# A helical minibinder against HisF1

The target was imidazole glycerol phosphate synthase subunit hisF1.

Target sequence: MLTKRIIACLDVKDGRVVKGTQFKNHKDMGDIIELARYYSQNGIDELVFYDIAASARKERISREWVSEVAKNINISFCVAGGIKSEEDAAELLANGADKISINSPALNDPSLITRLAKSFGVQCVVVGIDSFKDENGNLKVFQYTGDEKTSKHSGKSTLEWVKKVQDLGAGEIVLNMMNQDGVKNGYDLEQLEAVYKICKVPLIASGGAGKMEHFLEAFKLGIDGALAASVFHQKLIDIKELKIYLKNQGLSIRI

Starting binder sequence: SDDDDEEDKEFLFNFLMKIAVMSEDELEDTLEEVEEVLDELEDAYDEASKSDSPEAEKLKKILMKKIMITDYMIIGIWRAFLVF

The two are predicted to dock like this:
């Protein structure tokens, strides 16, 4: 039986955690290493770093912070951002990242998934999917484009894309349920169940959790992990209490 | 209420649709504006926290919801930067 994963994500620019983590008593967590240690020591099973500087301005930006994180924590971590080639991924993995995550690059060039899986193994390749429910109730893949002239969404069905990324070699999927994200009213359990039924790889839920019961509802569907940012950054949910709660409800949770 | 939650979902989604196509410079400007809003909300929350009255507790719940939405807007802006 695999343990369920509680995953925290951090947004990083120039080797520092960016704003969105400063609510209340933890305003002095400016160093990425200190925050990574905090989460590792407080029960987080895995970290995801979104490296914004890696996407900057046509220059490759040093990823030395990755090796420092690897030296300073004892939990798995994943890096997203600036991964458009096998060379980009190789640099991150060589510096100690356990996994890499792609979203827009995979939408732009789906063959990247297969190339990364062949080069580094499927277990290293995470595909992030931003999913929204359109005006007709259909689940569609959302894509950030950076260009007003392009469509605001990919036109792809969420379920079709979930199937495709798995066929291409994704080892794990993170589903961000955009209509639920930021409102703390729980996950879209219908969408999550529909995606779970076609997943042959681990599925991570993201978007909508605001209290411990929301995590329980998602895990009872059978999914493998739950990713959150603001509820942990802002101390709205105590991670250790969450894990105790989930374990007491019969889930396989690492204390 | 359910109506308030639906309005918040629509607001946040429409915001994300707007930033998804913004240039890097537009994202920087938007981030500064939203960060200023977050700072103002946090200050108001801290001020309301000086009282234990039922009115203050009601205000704190409203402000916390707004803080959470605003924080997610900031996260959305950072995710949009990943395109560049």
């Amino acid at each position: 039986m695999l343990t369920k994963r509680i995953i925290a994500c951090l947004d990083v620019k120039d080797g520092r955690v960016v704003k969105g983590t400063q609510f209340k008593n933890h305003k002095d967590m400016g160093d990425i290493i200190e925050l990574a240690r905090y989460y590792s020591q407080n029960g987080i099973d895995e970290l995801v770093f979104y490296d914004i500087a890696a996407s900057a301005r046509k220059e490759r930006i040093s990823r030395e912070w990755v090796s420092e994180v690897a030296k300073n924590i004892n939990i798995s971590f994943c890096v997203a951002g600036g991964i458009k080639s096998e060379e980009d991924a190789a640099e991150l993995l060589a510096n100690g990242a356990d996994k890499i995550s792609i979203n827009s690059p995979a939408l732009n060039d789906p063959s990247l998934i297969t190339r990364l899986a062949k080069s580094f193994g499927v277990q290293c390749v995470v595909v992030g999917i931003d999913s929204f429910k359109d005006e007709n109730g259909n689940l569609k893949v959302f894509q950030y484009t950076g260009d007003e002239k392009t469509s605001k969404h990919s036109g792809k069905s969420t379920l079709e894309w979930v199937k495709k990324v798995q066929d291409l070699g994704a080892g794990e999927i993170v589903l961000n349920m955009m209509n639920q994200d930021g409102v703390k009213n729980g996950y879209d359990l219908e969408q999550l169940e529909a995606v779970y039924k076609i997943c042959k790889v681990p599925l991570i839920a993201s978007g909508g959790a605001g209290k411990m019961e929301h995590f329980l509802e998602a895990f009872k569907l059978g999914i493998d992990g739950a990713l959150a940012a603001s509820v942990f950054h802002q101390k709205l949910i105590d991670i250790k209490e969450l894990k105790i709660y989930l374990k007491n409800q019969g889930l396989s949770i690492r204390i | 209420s359910d109506d308030d939650d639906e309005e918040d979902k629509e607001f946040l989604f429409n915001f994300l649709m707007k930033i998804a196509v913004m240039s890097e410079d537009e994202l920087e400007d938007t981030l500064e504006e939203v960060e200023e809003v977050l700072d103002e909300l946090e200050d108001a929350y801290d001020e309301a926290s000086k009282s234990d009255s039922p009115e203050a507790e009601k205000l704190k719940k409203i402000l916390m919801k707004k803080i959470m939405i605003t924080d997610y807007m900031i996260i959305g802006i950072w995710r949009a930067f990943l395109v560049f």

All structures and effects on binding described here were estimated by computation, and none was tested experimentally.

## The margins of the interface

The first candidate combined E24→G in the binder's second helix with I74→D in its third. E24 had no steady contact with the target, and I74 only grazed target K19. The candidate ranked worse than its parent sequence, the starting design, and gave no reliable bound model. Glycine and aspartate both favor helices poorly, so either swap may have unsettled the fold.

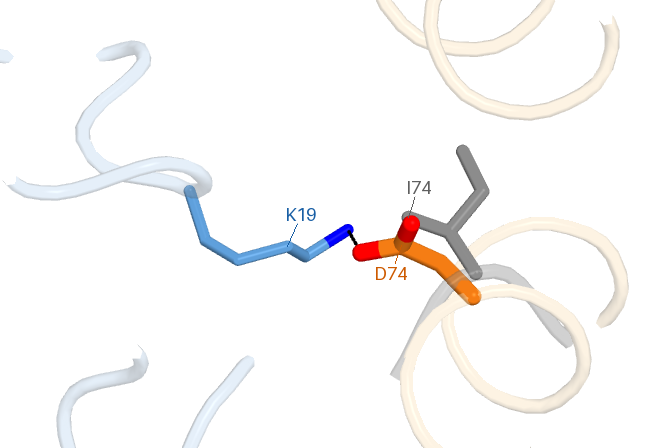
Binder I74→D is shown near target K19, with the old side chain gray, the new one orange and target residues blue. Only one of the repeated predictions is pictured each time, with dashes for its possible hydrogen bonds; the description keeps to bonds found in a majority of the models.

Next came I19→V in the first helix and F84→Y at the binder's C-terminus. I19 brushed target Y144, while F84 rested against target G146. Predicted affinity decreased. Although both swaps were conservative, the complex could not be modeled with confidence, leaving no contacts to explain the loss.

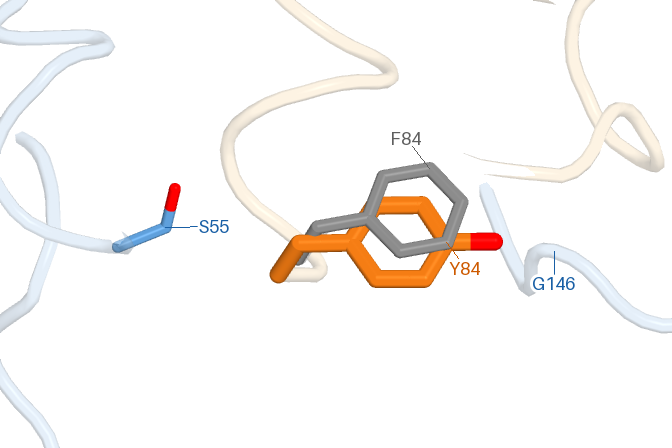
Binder F84→Y is shown with target S55 and G146.

## The third helix near target K184 and L236

In the binder's third helix, M64→W replaced a methionine that lay against target L236. This candidate was predicted to bind worse, and its placement on the target was uncertain. A broad, rigid indole may not have fitted where a flexible chain had.

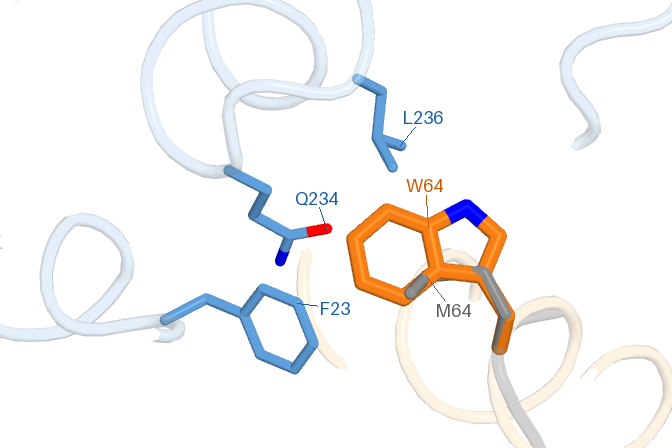
Binder M64→W, laid onto the earlier design's pose, is shown with target F23, Q234 and L236.

One turn along, M68→D changed a residue that touched target K184, S230 and L236. Predicted affinity increased, and this candidate became the parent sequence. D68 formed a salt bridge with target K184 and a hydrogen bond to Q234, suggesting that this polar patch suited a carboxylate better than a hydrophobic chain. Contacts shifted elsewhere too: binder R79 gained a salt bridge with target D11, while binder D39 lost its own with target K19.

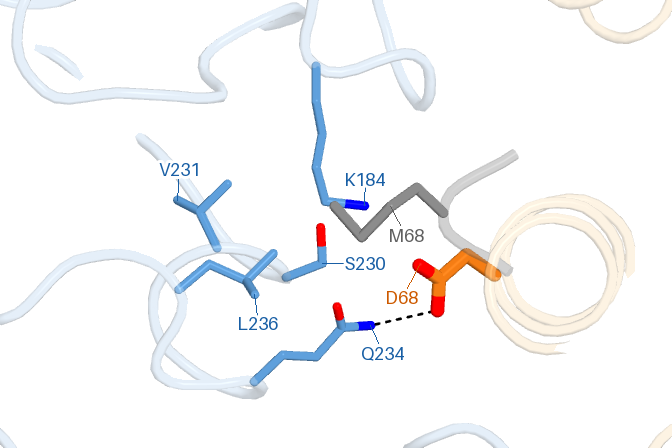
Binder M68→D is shown with target K184, S230, V231, Q234 and L236.

## The first helix and the target's loops

The binder swaps L12→M and E42→S were tried together. L12 lightly touched target D181 and G182, and E42, in the second helix, just reached target K24. The pair ranked worse and was dropped. M12 made no steady contact, S42 remained marginal, and the backbone hydrogen bond between binder L82 and target S55 disappeared. Either swap could have been responsible.

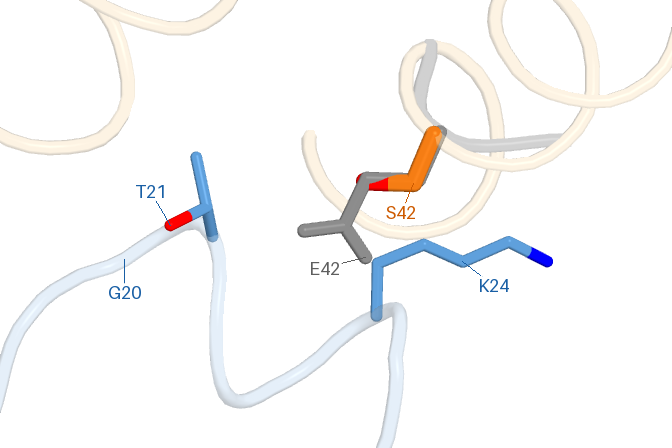
Binder E42→S is shown with target G20, T21 and K24.

Another candidate carried K9→D and V21→K in the first helix. K9 hydrogen-bonded to target Q180 and lay against V183. V21 touched target E148 and made backbone-to-backbone hydrogen bonds with D147 and E148. The candidate was predicted to bind more weakly. D9 kept only the V183 contact, and K21 still touched E148 but lost the backbone bonds. The missing hydrogen bonds probably mattered, and placing lysine beside an acidic loop yielded no compensating salt bridge.

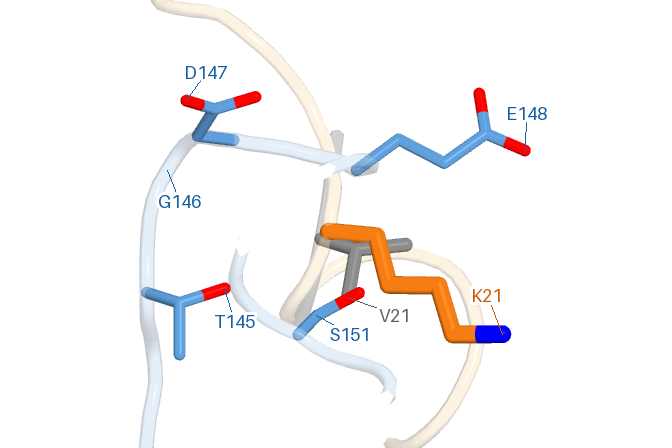
Binder V21→K is shown with the target segment T145 to E148 and with S151.

## The binder's C-terminus and target I52

L38→I in the binder's second helix accompanied L82→M near the end of its third. L38 had no steady target contact, whereas L82 lay along target I52 to S55 and made a backbone hydrogen bond to S55. Predicted affinity decreased, and no dependable bound arrangement emerged. Altered packing within the binder or at the interface could have been the cause.

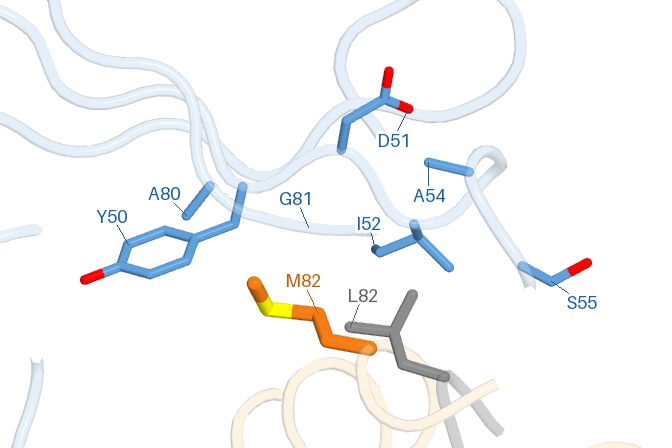
Binder L82→M is shown with target Y50, I52, A54, S55 and their neighbors.

The single swap L82→H changed the same binder leucine beside target I52 to S55. Predicted affinity was about unchanged, and the parent sequence was retained. H82 touched target I52 and G81 but gave up A53, A54 and S55, including the hydrogen bond. Those particular contacts therefore seemed dispensable, though new ones elsewhere, such as binder V21 against target D147, may have offset their loss.

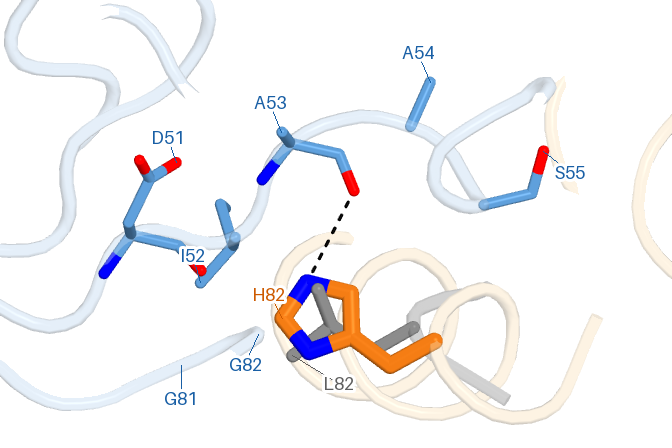
Binder L82→H is shown with target D51 to S55, G81 and G82.

## The central surface around target D11 and D181

G76→K and R79→Y both altered the binder's third helix. G76 scarcely reached target Y144, while R79 formed a salt bridge with target D11 and leaned on Y50 and Y144. The candidate was predicted to bind more tightly, and both swaps entered the parent sequence. K76 made a salt bridge with target D181. Y79 hydrogen-bonded to D11 and nestled against it and target Y50, I52 and Y144. Tyrosine plausibly suited this mixed site by offering a hydroxyl to the acid and a ring to the hydrophobic neighbors, while lysine may also have steadied the helix. Their separate contributions were not resolved.

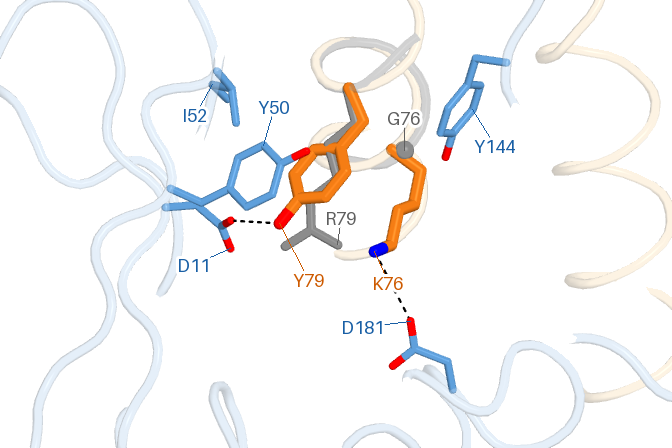
Binder R79→Y and G76→K are shown with target D11, Y50, I52, Y144 and D181.

L12→M was then tried alone, at a point when binder L12 rested on target G182. It ranked worse and was not kept. M12 had no steady contact, and binder D5 lost touch with target V183. In this setting, the more flexible methionine apparently settled against the loop less well than leucine.

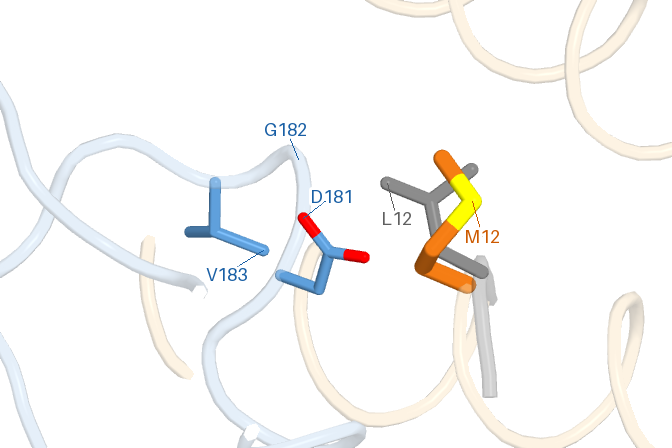
Binder L12→M is shown with target D181, G182 and V183.

## The target loops bearing E148 and D181

V21→F and K76→Y put aromatic rings at two binder positions. V21 had backbone hydrogen bonds with target D147 and E148, and K76 had its salt bridge with target D181. Predicted affinity decreased. F21 lay against target T145 and S151, keeping the backbone bond with E148 but not with D147. Y76 hydrogen-bonded to D181, while binder Y72 lost its contact with that residue. Poorer backbone pairing and the loss of the charge pair were both plausible causes.

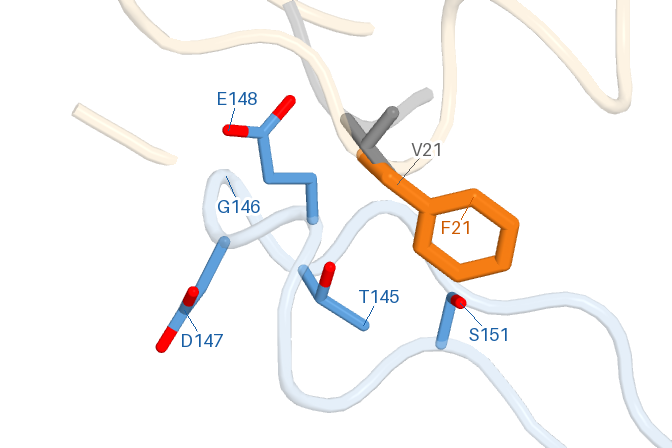
Binder V21→F is shown with target T145 to E148 and S151.

K76→S and F84→G shortened the binder side chains that met target D181 and G146, respectively. This candidate was predicted to bind far worse. S76 only brushed target Y144, and G84 made faint contact with target A56 and K84. Binder V21, though unchanged, also lost its backbone bonds with target D147 and E148. Removing the salt bridge and the terminal ring together may have loosened the neighboring interface.

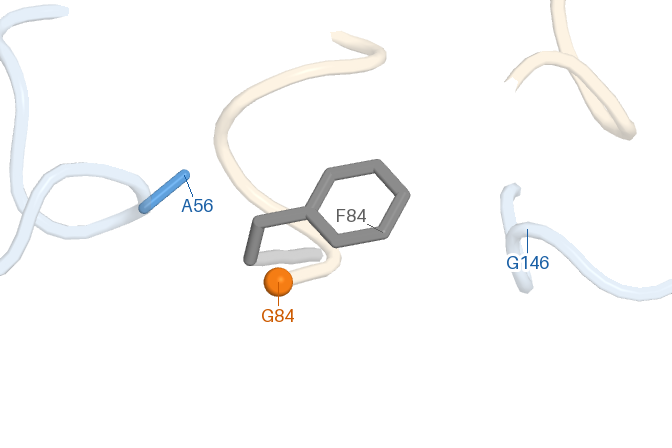
Binder F84→G is shown with target A56 and G146.

The next candidate paired V21→H with Y72→L. Binder V21 was backbone-bonded to target D147 and E148, and binder Y72 covered target D181 and G182 while hydrogen-bonding to D181. Predicted affinity decreased sharply. H21 touched target T145 and S151 and hydrogen-bonded to T145, but the backbone pairing was gone. L72 hardly reached D181 and G182. The new hydrogen bond apparently could not make up for what was lost at the two loops.

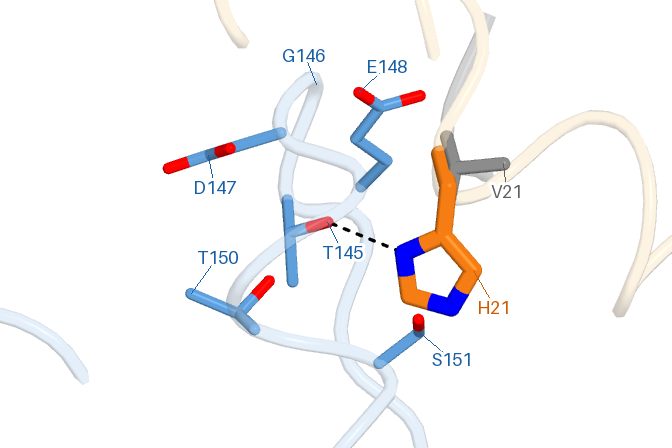
Binder V21→H is shown with target T145 to E148, T150 and S151.

L12→M returned alongside Y72→W. Binder L12 and Y72 both touched target G182, and Y72 also lay against and hydrogen-bonded to target D181. The combination was predicted to bind better and became the parent sequence. W72 covered D181 and G182 without the hydrogen bond, M12 now rested on G182, and binder F13 gained contact with target N179. Because L12→M alone had ranked worse on the same parent, the gain probably came from the broader tryptophan ring or from the two residues fitting together. Y72→W was never tried alone.

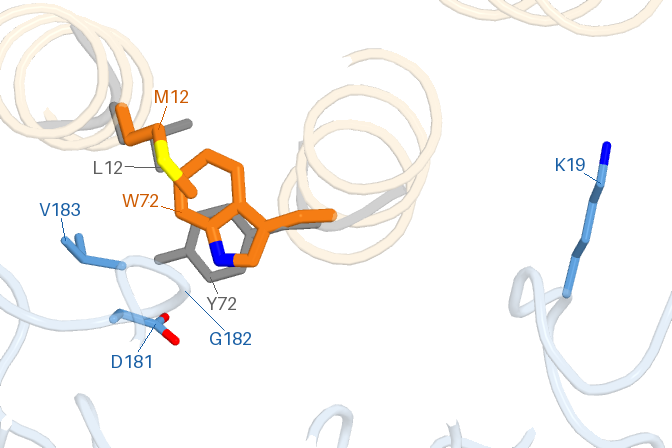
Binder Y72→W and L12→M are shown with target K19, D181, G182 and V183.

W72→N and V83→D introduced small polar residues into the binder's third helix. W72 had covered target D181 and G182, and V83 had lain against target Y144 and T145. The candidate ranked far worse. N72 only grazed target K19 and G182, while D83 kept Y144, lost T145 and hydrogen-bonded to target S104. Binder M12, F13 and L16 also lost contacts with target G182, M178 and F142, respectively. Reduced hydrophobic packing, or the cost of partly burying an acid, could explain the decline.

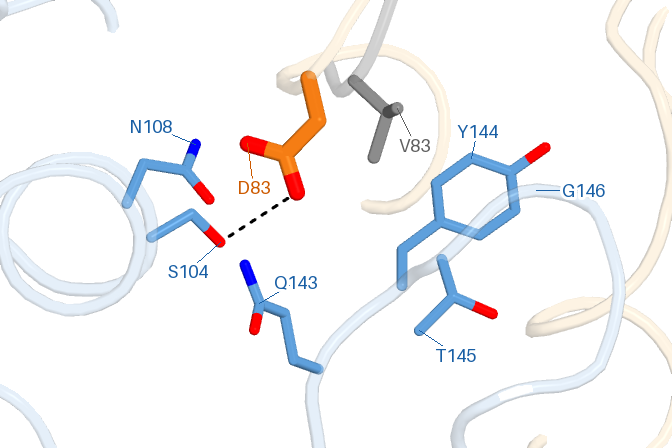
Binder V83→D is shown with target S104, N108 and Q143 to G146.

## What the target favored

The best design carried L12→M, M68→D, Y72→W, G76→K and R79→Y. It ranked far better than the starting design, and its interface was modeled with confidence.

Final binder sequence: SDDDDEEDKEFMFNFLMKIAVMSEDELEDTLEEVEEVLDELEDAYDEASKSDSPEAEKLKKILMKKIDITDWMIIKIWYAFLVF

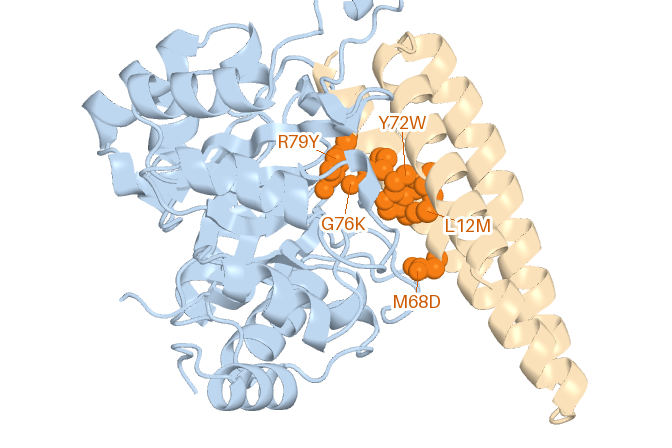
The whole final complex is shown with the target pale blue, the binder pale orange and side chains that differ from the start as orange spheres.

The predictions favored a third helix that matched each target patch in turn. The clearest preference was for an acid at binder position 68, facing target K184 and Q234. Supported only by paired swaps were a large aromatic at 72 over target D181 and G182, lysine at 76 beside D181, and tyrosine at 79 among target D11, Y50, I52 and Y144. Methionine at 12 was favored only in the company of W72.

In the binder's first helix, the models retained hydrophobic F13, L16 and M17 against the target surface formed by F132, F142 and M178, with K9 reaching target Q180. Binder A20 and V21 paired with the target backbone from T145 to E148, and every candidate with a larger residue at 21 lost some of that pairing. At the other end, binder V83 and F84 met target Y144 to G146, while position 82 tolerated histidine.

The predictions argued against tryptophan at binder position 64. With less certainty, since the swaps came in pairs, they also disfavored enlarging residue 21, shrinking 72 or 84, removing the positive charge at 76, and placing an acid at 9 or 83.